Biochemist: The target is a bacterial anti-sigma factor antagonist. The antibody covers a patch where the end of the chain, from Glu103 to Ala110, lies beside Val8 and Pro10, with Arg73 and Arg101 nearby. So the surface mixes greasy spots, acids and arginines.
Target sequence: MEHETREVGPVSVVSLRGEVDLEHSPVARDVLLRCVRAGRHLAVDLSGVSYIDSSGIASLVEAFQESRKRGTRFSLAAVSPTAMRVFELARLDRVFTIHDRLEDALADGA
Starting antibody, heavy and light variable domains: VH: QVQLQESGPGLVAPSQSLSITCTVSGFSLTSYFLNWVRQPPGKGLEWLGMIISERSAFYNSALKSRLSISKDNSKSQVFLKMNSLHTDDTARYYCARRLQTALDYWGQGTTLTVSS VL: DIVLTQSPASLSASVGETVTITCRASGNIRNRLAWYQQKQGKSPQLLVYYADNLADGVPSRFSGSGSGTQYSLKINSLQPEDFGSYYCQHHYPKPFTFGGGTKLEIK

Computed backbone of the complex, before any changes:
Amino acid sequence: MEHETREVGPVSVVSLRGEVDLEHSPVARDVLLRCVRAGRHLAVDLSGVSYIDSSGIASLVEAFQESRKRGTRFSLAAVSPTAMRVFELARLDRVFTIHDRLEDALADGA
Amino acid sequence: QVQLQESGPGLVAPSQSLSITCTVSGFSLTSYFLNWVRQPPGKGLEWLGMIISERSAFYNSALKSRLSISKDNSKSQVFLKMNSLHTDDTARYYCARRLQTALDYWGQGTTLTVSS
Amino acid sequence: DIVLTQSPASLSASVGETVTITCRASGNIRNRLAWYQQKQGKSPQLLVYYADNLADGVPSRFSGSGSGTQYSLKINSLQPEDFGSYYCQHHYPKPFTFGGGTKLEIK
Repeated sequence: MEHETREVGPVSVVSLRGEVDLEHSPVARDVLLRCVRAGRHLAVDLSGVSYIDSSGIASLVEAFQESRKRGTRFSLAAVSPTAMRVFELARLDRVFTIHDRLEDALADGA
Repeated sequence: QVQLQESGPGLVAPSQSLSITCTVSGFSLTSYFLNWVRQPPGKGLEWLGMIISERSAFYNSALKSRLSISKDNSKSQVFLKMNSLHTDDTARYYCARRLQTALDYWGQGTTLTVSS
Repeated sequence: DIVLTQSPASLSASVGETVTITCRASGNIRNRLAWYQQKQGKSPQLLVYYADNLADGVPSRFSGSGSGTQYSLKINSLQPEDFGSYYCQHHYPKPFTFGGGTKLEIK
């Protein structure tokens, strides 16, 4: 799994690529929480994510819960149909704010 | 103290171009999205656009072909350019800071008159 | 583009009255609705953000409400300093359009 963080105005964009699974979810968790704990609004770009399992989902949920405690925004962008089905089965499609494009997440993120 | 101040040419002839500068202080342009809004005399507010990064902005759909918004983070300045001016572009032009999906601080505005 | 329809366009009321201004969106704006007050010759000032949150320093006689496509600004116990124009603006989706405004005149 590869990741990149960049700042766009008040929004941190974390782009993830590859598989967000048990092996890679600790890194994803740390990157996401670092942004949220810094008081930044967070948009997670999932366009490069080919696979996500329960450990990857748990990392997203933890970052979301931290953002709620801090009053910052947390959203997902460009979720593949395959990953969206996983979110729907876990009933997280209505918990997360999910945008089709990263541009829309940026506009809503601050 | 958060401050925004617009400066522009005041009077411009039709078909020419507008350039207005917003200078900010009390906050960093890397931490907030800045917006441009205009108000024709005696009329309502019209959103023009929001700068996202030094090279990316969202624009009013009707004006998109004539607008360009950019910024220089190191100078704490945001720029509005508008080409092919009409007399209908006569208005007071504001820059405003966005926070929590609202415009929380506004400049005093600068008046542009487009007249022959 | 979302169109915001404000009602009424103008309103006269006496000090001490309660007034309500409405803002109807042509589509769901997900509570990303702000209200501004503009006194003559001045810049707009934020009153309400995210449909129902009062901005810092705004008197508690102001309140916002609504969801989906229907939003309202209520002013209880109208004061002389409340006259001026009121605008709604949405922030979802782009472009972030304003309503047409409501002019509030004090009798």
Binder residues carry H: or L:, target residues have no prefix, and numbering runs sequentially along each chain. What holds the start together?

Structural biologist: Every structure and ranking here is a model's prediction; nothing is measured. In the model, H:Phe33 rests against Val8, Pro10 and Ala110, H:Met50 against Ala107, and H:Phe58 against Glu103 and Ala107. The H:Arg98 side chain hydrogen-bonds to the backbone of Ala107 and Ala110, and L:Arg32 forms a salt bridge with Asp108.

Biochemist: Begin in CDR-H3, with H:Arg98Leu/H:Leu99Phe. H:Leu99 has no steady target contact. How does the pair fare?

Structural biologist: It ranks far worse than the start, and the model finds no placement it trusts. Leucine cannot make the hydrogen bonds of H:Arg98, a likely reason, though the two swaps are not separated.

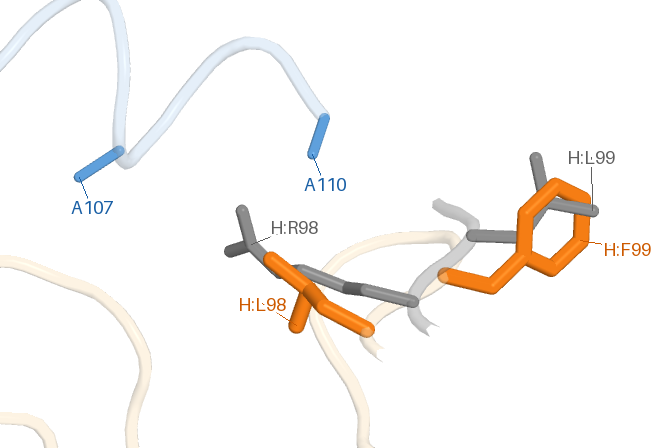
H:Arg98Leu/H:Leu99Phe near Ala107 and Ala110, with old side chains gray, new ones orange and target residues blue. Dashes in these pictures mark polar contacts in a single prediction; the text goes by what most predictions agree on, which may be fewer bonds.

Biochemist: L:Phe96, in CDR-L3, touches Ala107 only lightly. What does L:Phe96Val do?

Structural biologist: In silico it underperforms the start by a wide margin, again without a trustworthy pose. Valine is smaller and lacks the ring, but so light a contact doesn't really explain so large a drop.

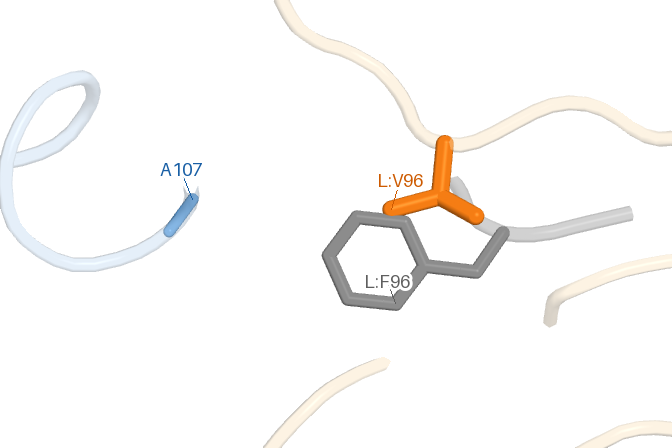
L:Phe96Val beside Ala107.

Biochemist: Next is H:Ser31Ile/H:Phe58His. H:Ser31, in CDR-H1, grazes Gly9 and Pro10; H:Phe58, in CDR-H2, lies on Glu103 and Ala107.

Structural biologist: This design ranks far worse, with no reliable pose. One swap puts a greasy side chain at 31 and the other a more polar ring at 58. Nothing here says which matters, so the start remains the working design.

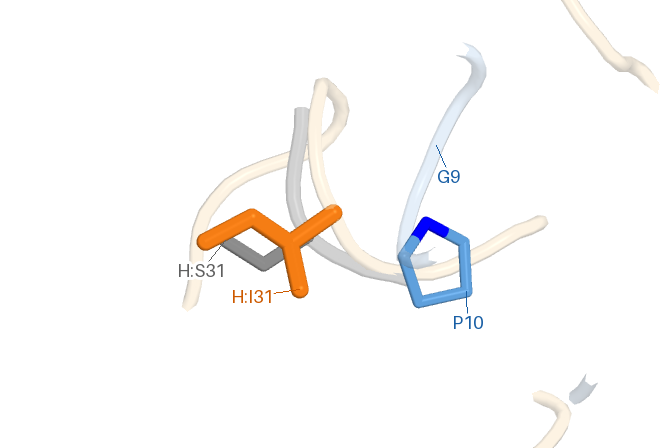
H:Ser31Ile laid onto the earlier design's pose, near Gly9 and Pro10.

Biochemist: Position 58 again, now with its CDR-H2 neighbor: H:Ile52Leu/H:Phe58Leu. H:Ile52 brushes Val8 and Leu106.

Structural biologist: The pair ranks better than the start, and both leucines carry forward. H:Leu58 keeps its contact with Glu103 but gives up Ala107, while H:Leu52 brushes Val8 and Glu103. The contact list hardly grows, so it doesn't account for the gain, and credit stays shared.

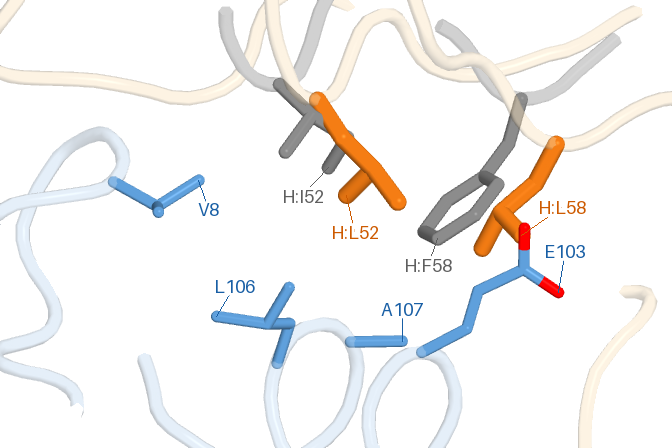
H:Ile52Leu/H:Phe58Leu with Val8, Glu103, Leu106 and Ala107.

Biochemist: On that working design, what happens with H:Ser31Gly alone?

Structural biologist: It ranks about level. Glycine still grazes Gly9 and Pro10, so the serine side chain seems to contribute little. H:Phe33 also reaches Leu106 and H:Arg98 regains the Ala110 backbone, without moving the rank. The swap is not kept.

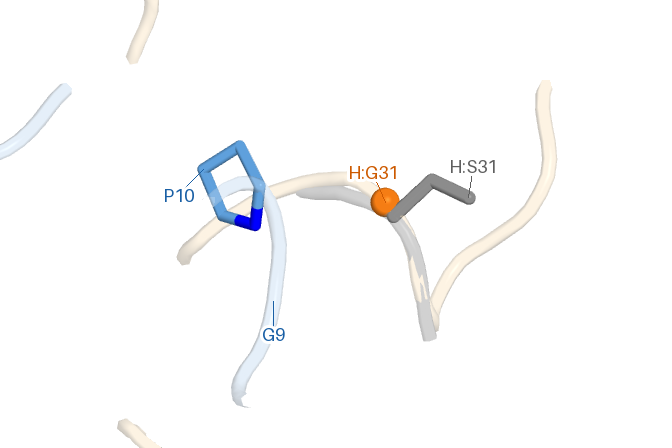
H:Ser31Gly near Gly9 and Pro10.

Biochemist: Then H:Ser31Asn/L:Tyr92Val. L:Tyr92, in CDR-L3, now lies against His99 and Asp108.

Structural biologist: No real change in rank, so the working design stands. Asparagine grazes the same two residues as serine. Valine loses the tyrosine's contacts, and the L:Lys94 salt bridge with Glu103 goes too, but L:Arg30 gains one with Asp108. Those shifts may offset each other.

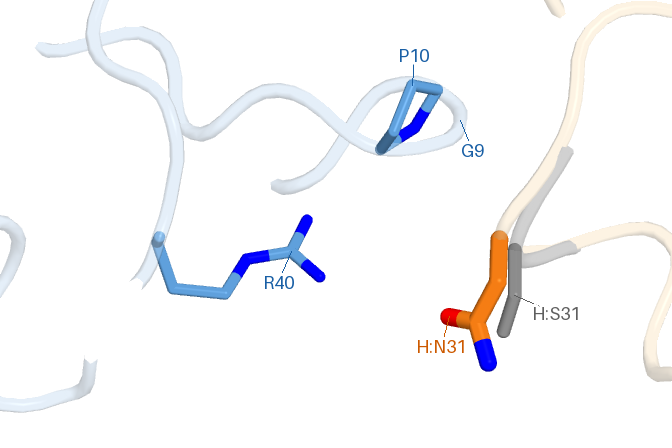
H:Ser31Asn near Gly9, Pro10 and Arg40.

Biochemist: H:Ala102, in CDR-H3, has no steady target contact. Does H:Ala102Gly matter?

Structural biologist: Barely: it ranks on a par with the working design, which stays. The backbone-to-backbone hydrogen bond between neighboring H:Thr101 and Ala110 disappears from the model, yet the rank holds. With no contact from the side chain itself, a small effect is unsurprising.

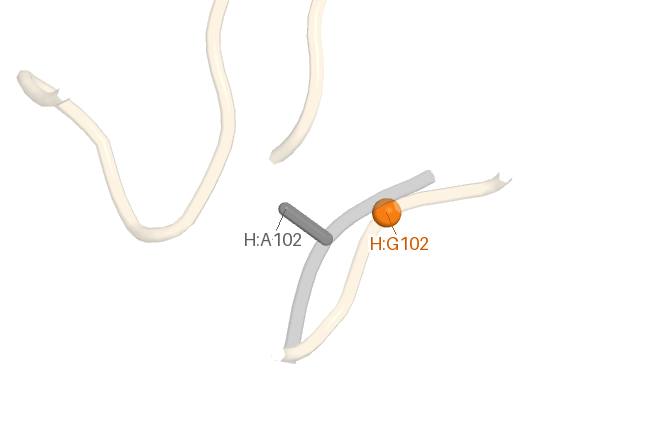
H:Ala102Gly, with no target residue close enough to be drawn.

Biochemist: Back to H:Arg98, whose side chain currently hydrogen-bonds to the backbone of Ala107. Try H:Arg98Phe by itself.

Structural biologist: It ranks far worse, and the pose is lost. This time position 98 is isolated. Phenylalanine's side chain cannot hydrogen-bond to that backbone as arginine's does, which probably contributes.

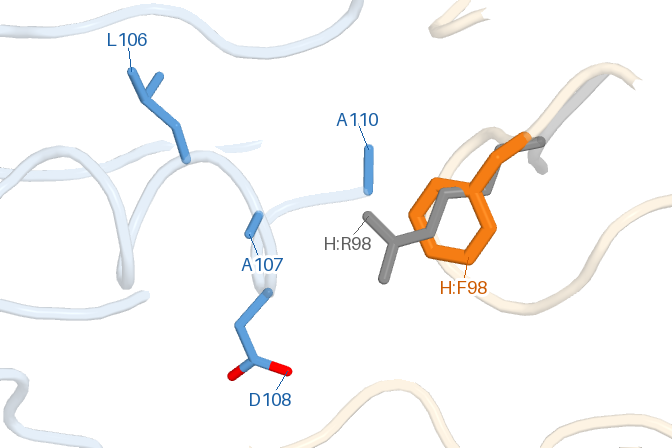
H:Arg98Phe laid onto the earlier design's pose, near Leu106, Ala107, Asp108 and Ala110.

Biochemist: What about H:Ser31Ala/H:Leu52Tyr, which puts a larger, aromatic side chain at 52?

Structural biologist: It underperforms the working design heavily in silico, with no dependable pose. Since glycine at 31 is tolerated, the bulkier tyrosine is the likelier problem, but the pair leaves that unproven.

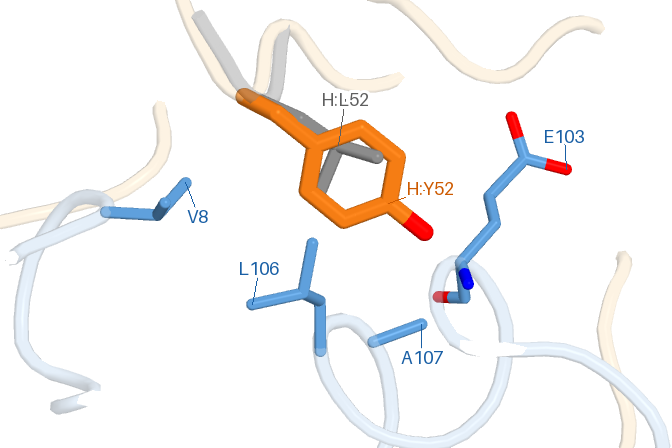
H:Leu52Tyr laid onto the earlier design's pose, near Val8, Glu103, Leu106 and Ala107.

Biochemist: Now H:Ser31Thr/L:Tyr50Phe. L:Tyr50, in CDR-L2, rests on Arg73.

Structural biologist: The rank is essentially unchanged, and neither swap is kept. Threonine still grazes Gly9 and Pro10 and adds a touch of Arg40. Phenylalanine, which lacks tyrosine's hydroxyl, meets Arg73 more lightly. The model seems to ask little of either position.

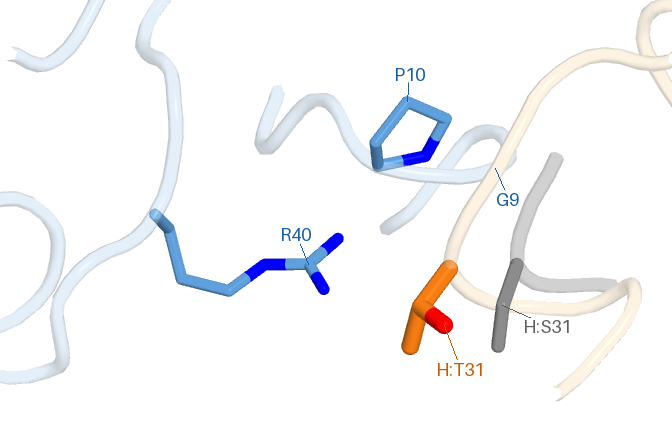
H:Ser31Thr near Gly9, Pro10 and Arg40.

Biochemist: H:Leu58 sits against Glu103. Does H:Leu58Ile alter anything?

Structural biologist: Hardly; the two designs rank about equal, so leucine stays. Isoleucine has the same size and greasy character and keeps the Glu103 contact. On the light chain, L:Lys94 gains contact with Glu103 while L:Tyr92 loses His99.

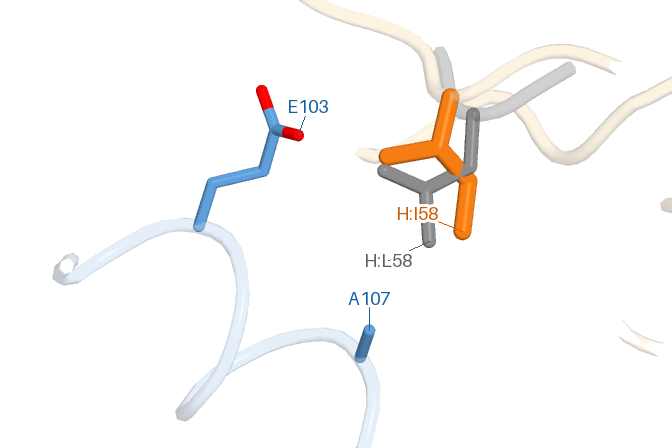
H:Leu58Ile near Glu103 and Ala107.

Biochemist: Next comes H:Phe33Ser/H:Arg98Asp. H:Phe33, in CDR-H1, touches Val8, Pro10, Val11 and Ala110.

Structural biologist: That design ranks far worse, with no confident placement. Serine is too small and polar to replace the ring's greasy contacts, and aspartate reverses the charge at 98. Either could hurt, and the pair cannot say which does.

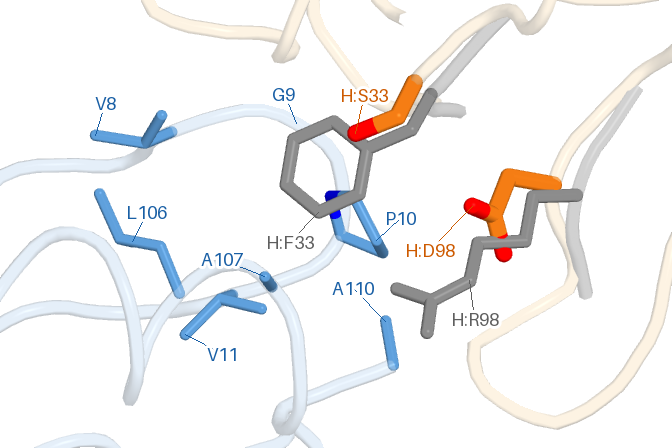
H:Phe33Ser/H:Arg98Asp laid onto the earlier design's pose, near Val8, Pro10, Val11, Ala107 and Ala110.

Biochemist: With Glu103 so close, what does a positive charge do at 58, as in H:Leu58Arg?

Structural biologist: It ranks far worse, and the model loses its pose. Opposite charges should attract, but that evidently doesn't rescue the design. Arginine is longer and charged, so it may suit a spot filled by leucine or isoleucine poorly.

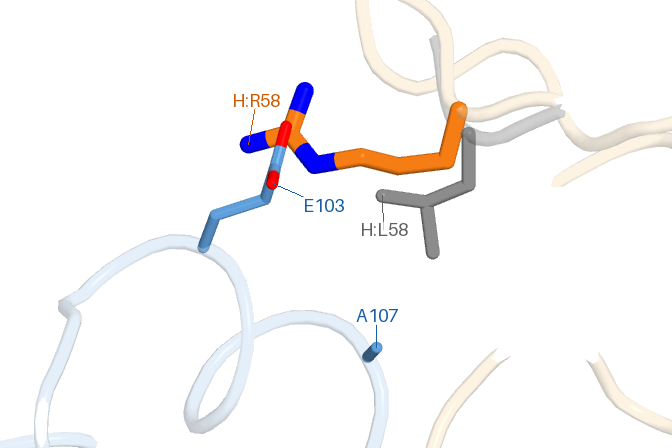
H:Leu58Arg laid onto the earlier design's pose, near Glu103 and Ala107.

Biochemist: And H:Arg98Gln, which removes the charge but keeps a polar side chain?

Structural biologist: It outperforms the working design in silico and carries forward. Glutamine's side chain still hydrogen-bonds to the backbone of Ala107, which suggests that polarity matters here more than positive charge. Elsewhere, H:Leu52 settles on Glu103 and H:Ser56 hydrogen-bonds to it, while L:Lys94 loses its salt bridge there.

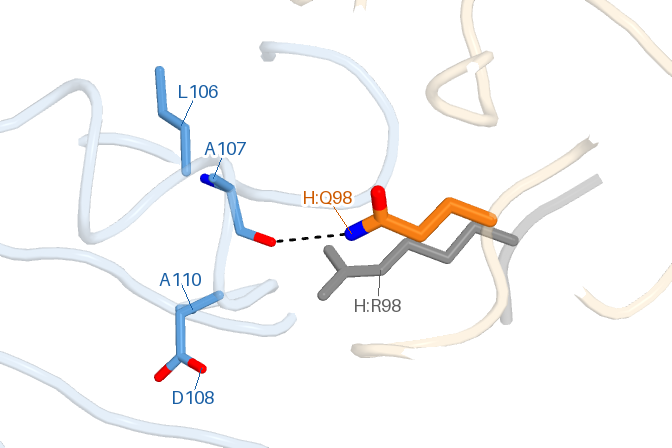
H:Arg98Gln near Leu106, Ala107, Asp108 and Ala110.

Biochemist: On this new working design, consider H:Leu52Ile/L:Arg30Asn. H:Leu52 lies on Glu103 and Leu106; L:Arg30, in CDR-L1, only grazes Thr97 and Ile98.

Structural biologist: The pair ranks worse, so it is dropped. Isoleucine keeps Leu106 but loses Glu103, and asparagine has no steady contact. The different branching at 52 may be less suitable, but the light-chain swap could share the blame.

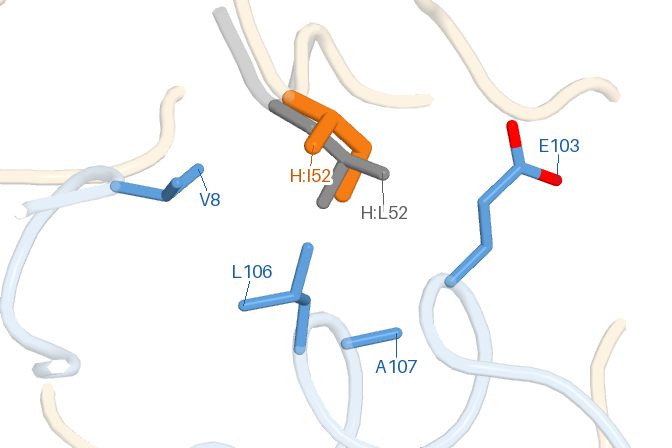
H:Leu52Ile near Val8, Glu103, Leu106 and Ala107.

Biochemist: Then H:Ser53Asp/L:Arg30Gln. H:Ser53, in CDR-H2, brushes Val8.

Structural biologist: This one ranks better, and both swaps carry forward. H:Asp53 sits more firmly against Val8, while L:Gln30 loses the light contacts of arginine. H:Gln98 now also reaches the Ala110 backbone, though H:Ser56 lets go of Glu103. The contacts don't show which swap helps.

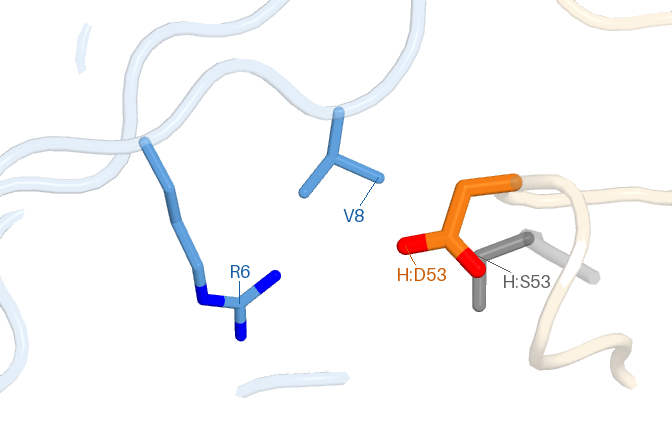
H:Ser53Asp near Arg6 and Val8.

Biochemist: Last, H:Phe33Val. The phenylalanine now touches Val8, Pro10, Val11, Leu106 and Ala110.

Structural biologist: It ranks far worse, though the model still places it. Valine keeps Pro10 and Ala110 but loses the other three, presumably because it is smaller. Phenylalanine stays.

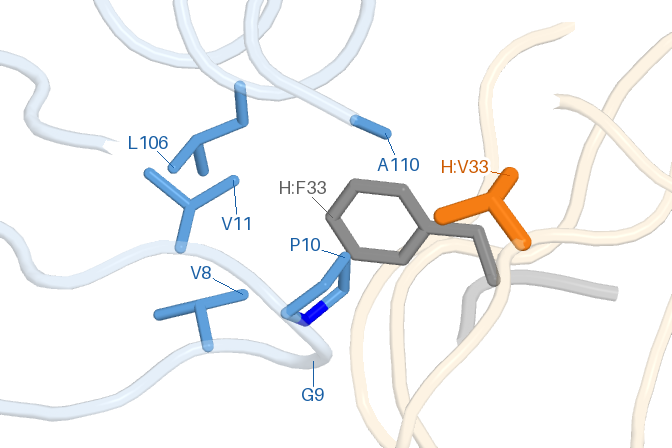
H:Phe33Val near Val8, Pro10, Val11, Leu106 and Ala110.

Biochemist: So which design finishes on top?

Structural biologist: The one with H:Ile52Leu, H:Ser53Asp, H:Phe58Leu, H:Arg98Gln and L:Arg30Gln. It ranks far better than the start, and its predicted interface is confident.
Final heavy and light variable domains: VH: QVQLQESGPGLVAPSQSLSITCTVSGFSLTSYFLNWVRQPPGKGLEWLGMILDERSALYNSALKSRLSISKDNSKSQVFLKMNSLHTDDTARYYCARQLQTALDYWGQGTTLTVSS VL: DIVLTQSPASLSASVGETVTITCRASGNIQNRLAWYQQKQGKSPQLLVYYADNLADGVPSRFSGSGSGTQYSLKINSLQPEDFGSYYCQHHYPKPFTFGGGTKLEIK

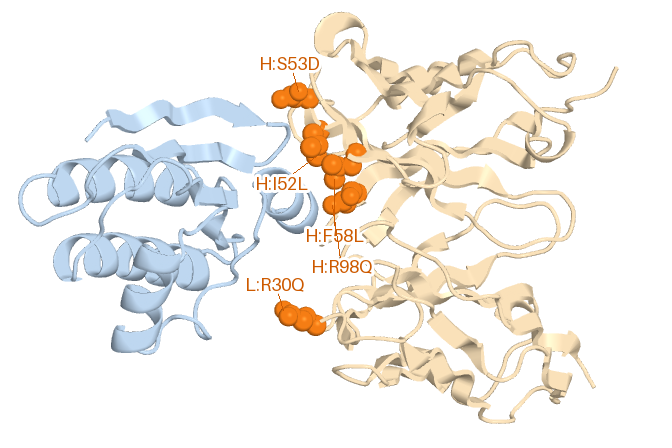
The whole final complex, target pale blue and binder pale orange, with the side chains that differ from the start as orange spheres.

Biochemist: What does this target want from a binder?

Structural biologist: The predictions favor a large aromatic side chain at H:33, set among Val8, Pro10, Val11, Leu106 and Ala110; valine alone costs a great deal. At H:98 they favor an uncharged polar side chain that can hydrogen-bond to the backbone of Ala107 and Ala110. Arginine serves, glutamine ranks better, and phenylalanine fails to hold a pose.

At H:58, leucine and isoleucine rank alike beside Glu103, while arginine is one to avoid. Leucine looks suitable at H:52, but every swap there came with another. L:Phe96 is worth keeping, even though its contact with Ala107 explains little.

Biochemist: And where is there freedom?

Structural biologist: H:31 accepts glycine on its own, and asparagine or threonine in pairs; isoleucine appears only in a pair that ranks far worse. H:Ala102 tolerates glycine. Aspartate at H:53 with glutamine at L:30 is favored as a pair, with the credit unresolved. Whether any of these designs truly binds remains unknown.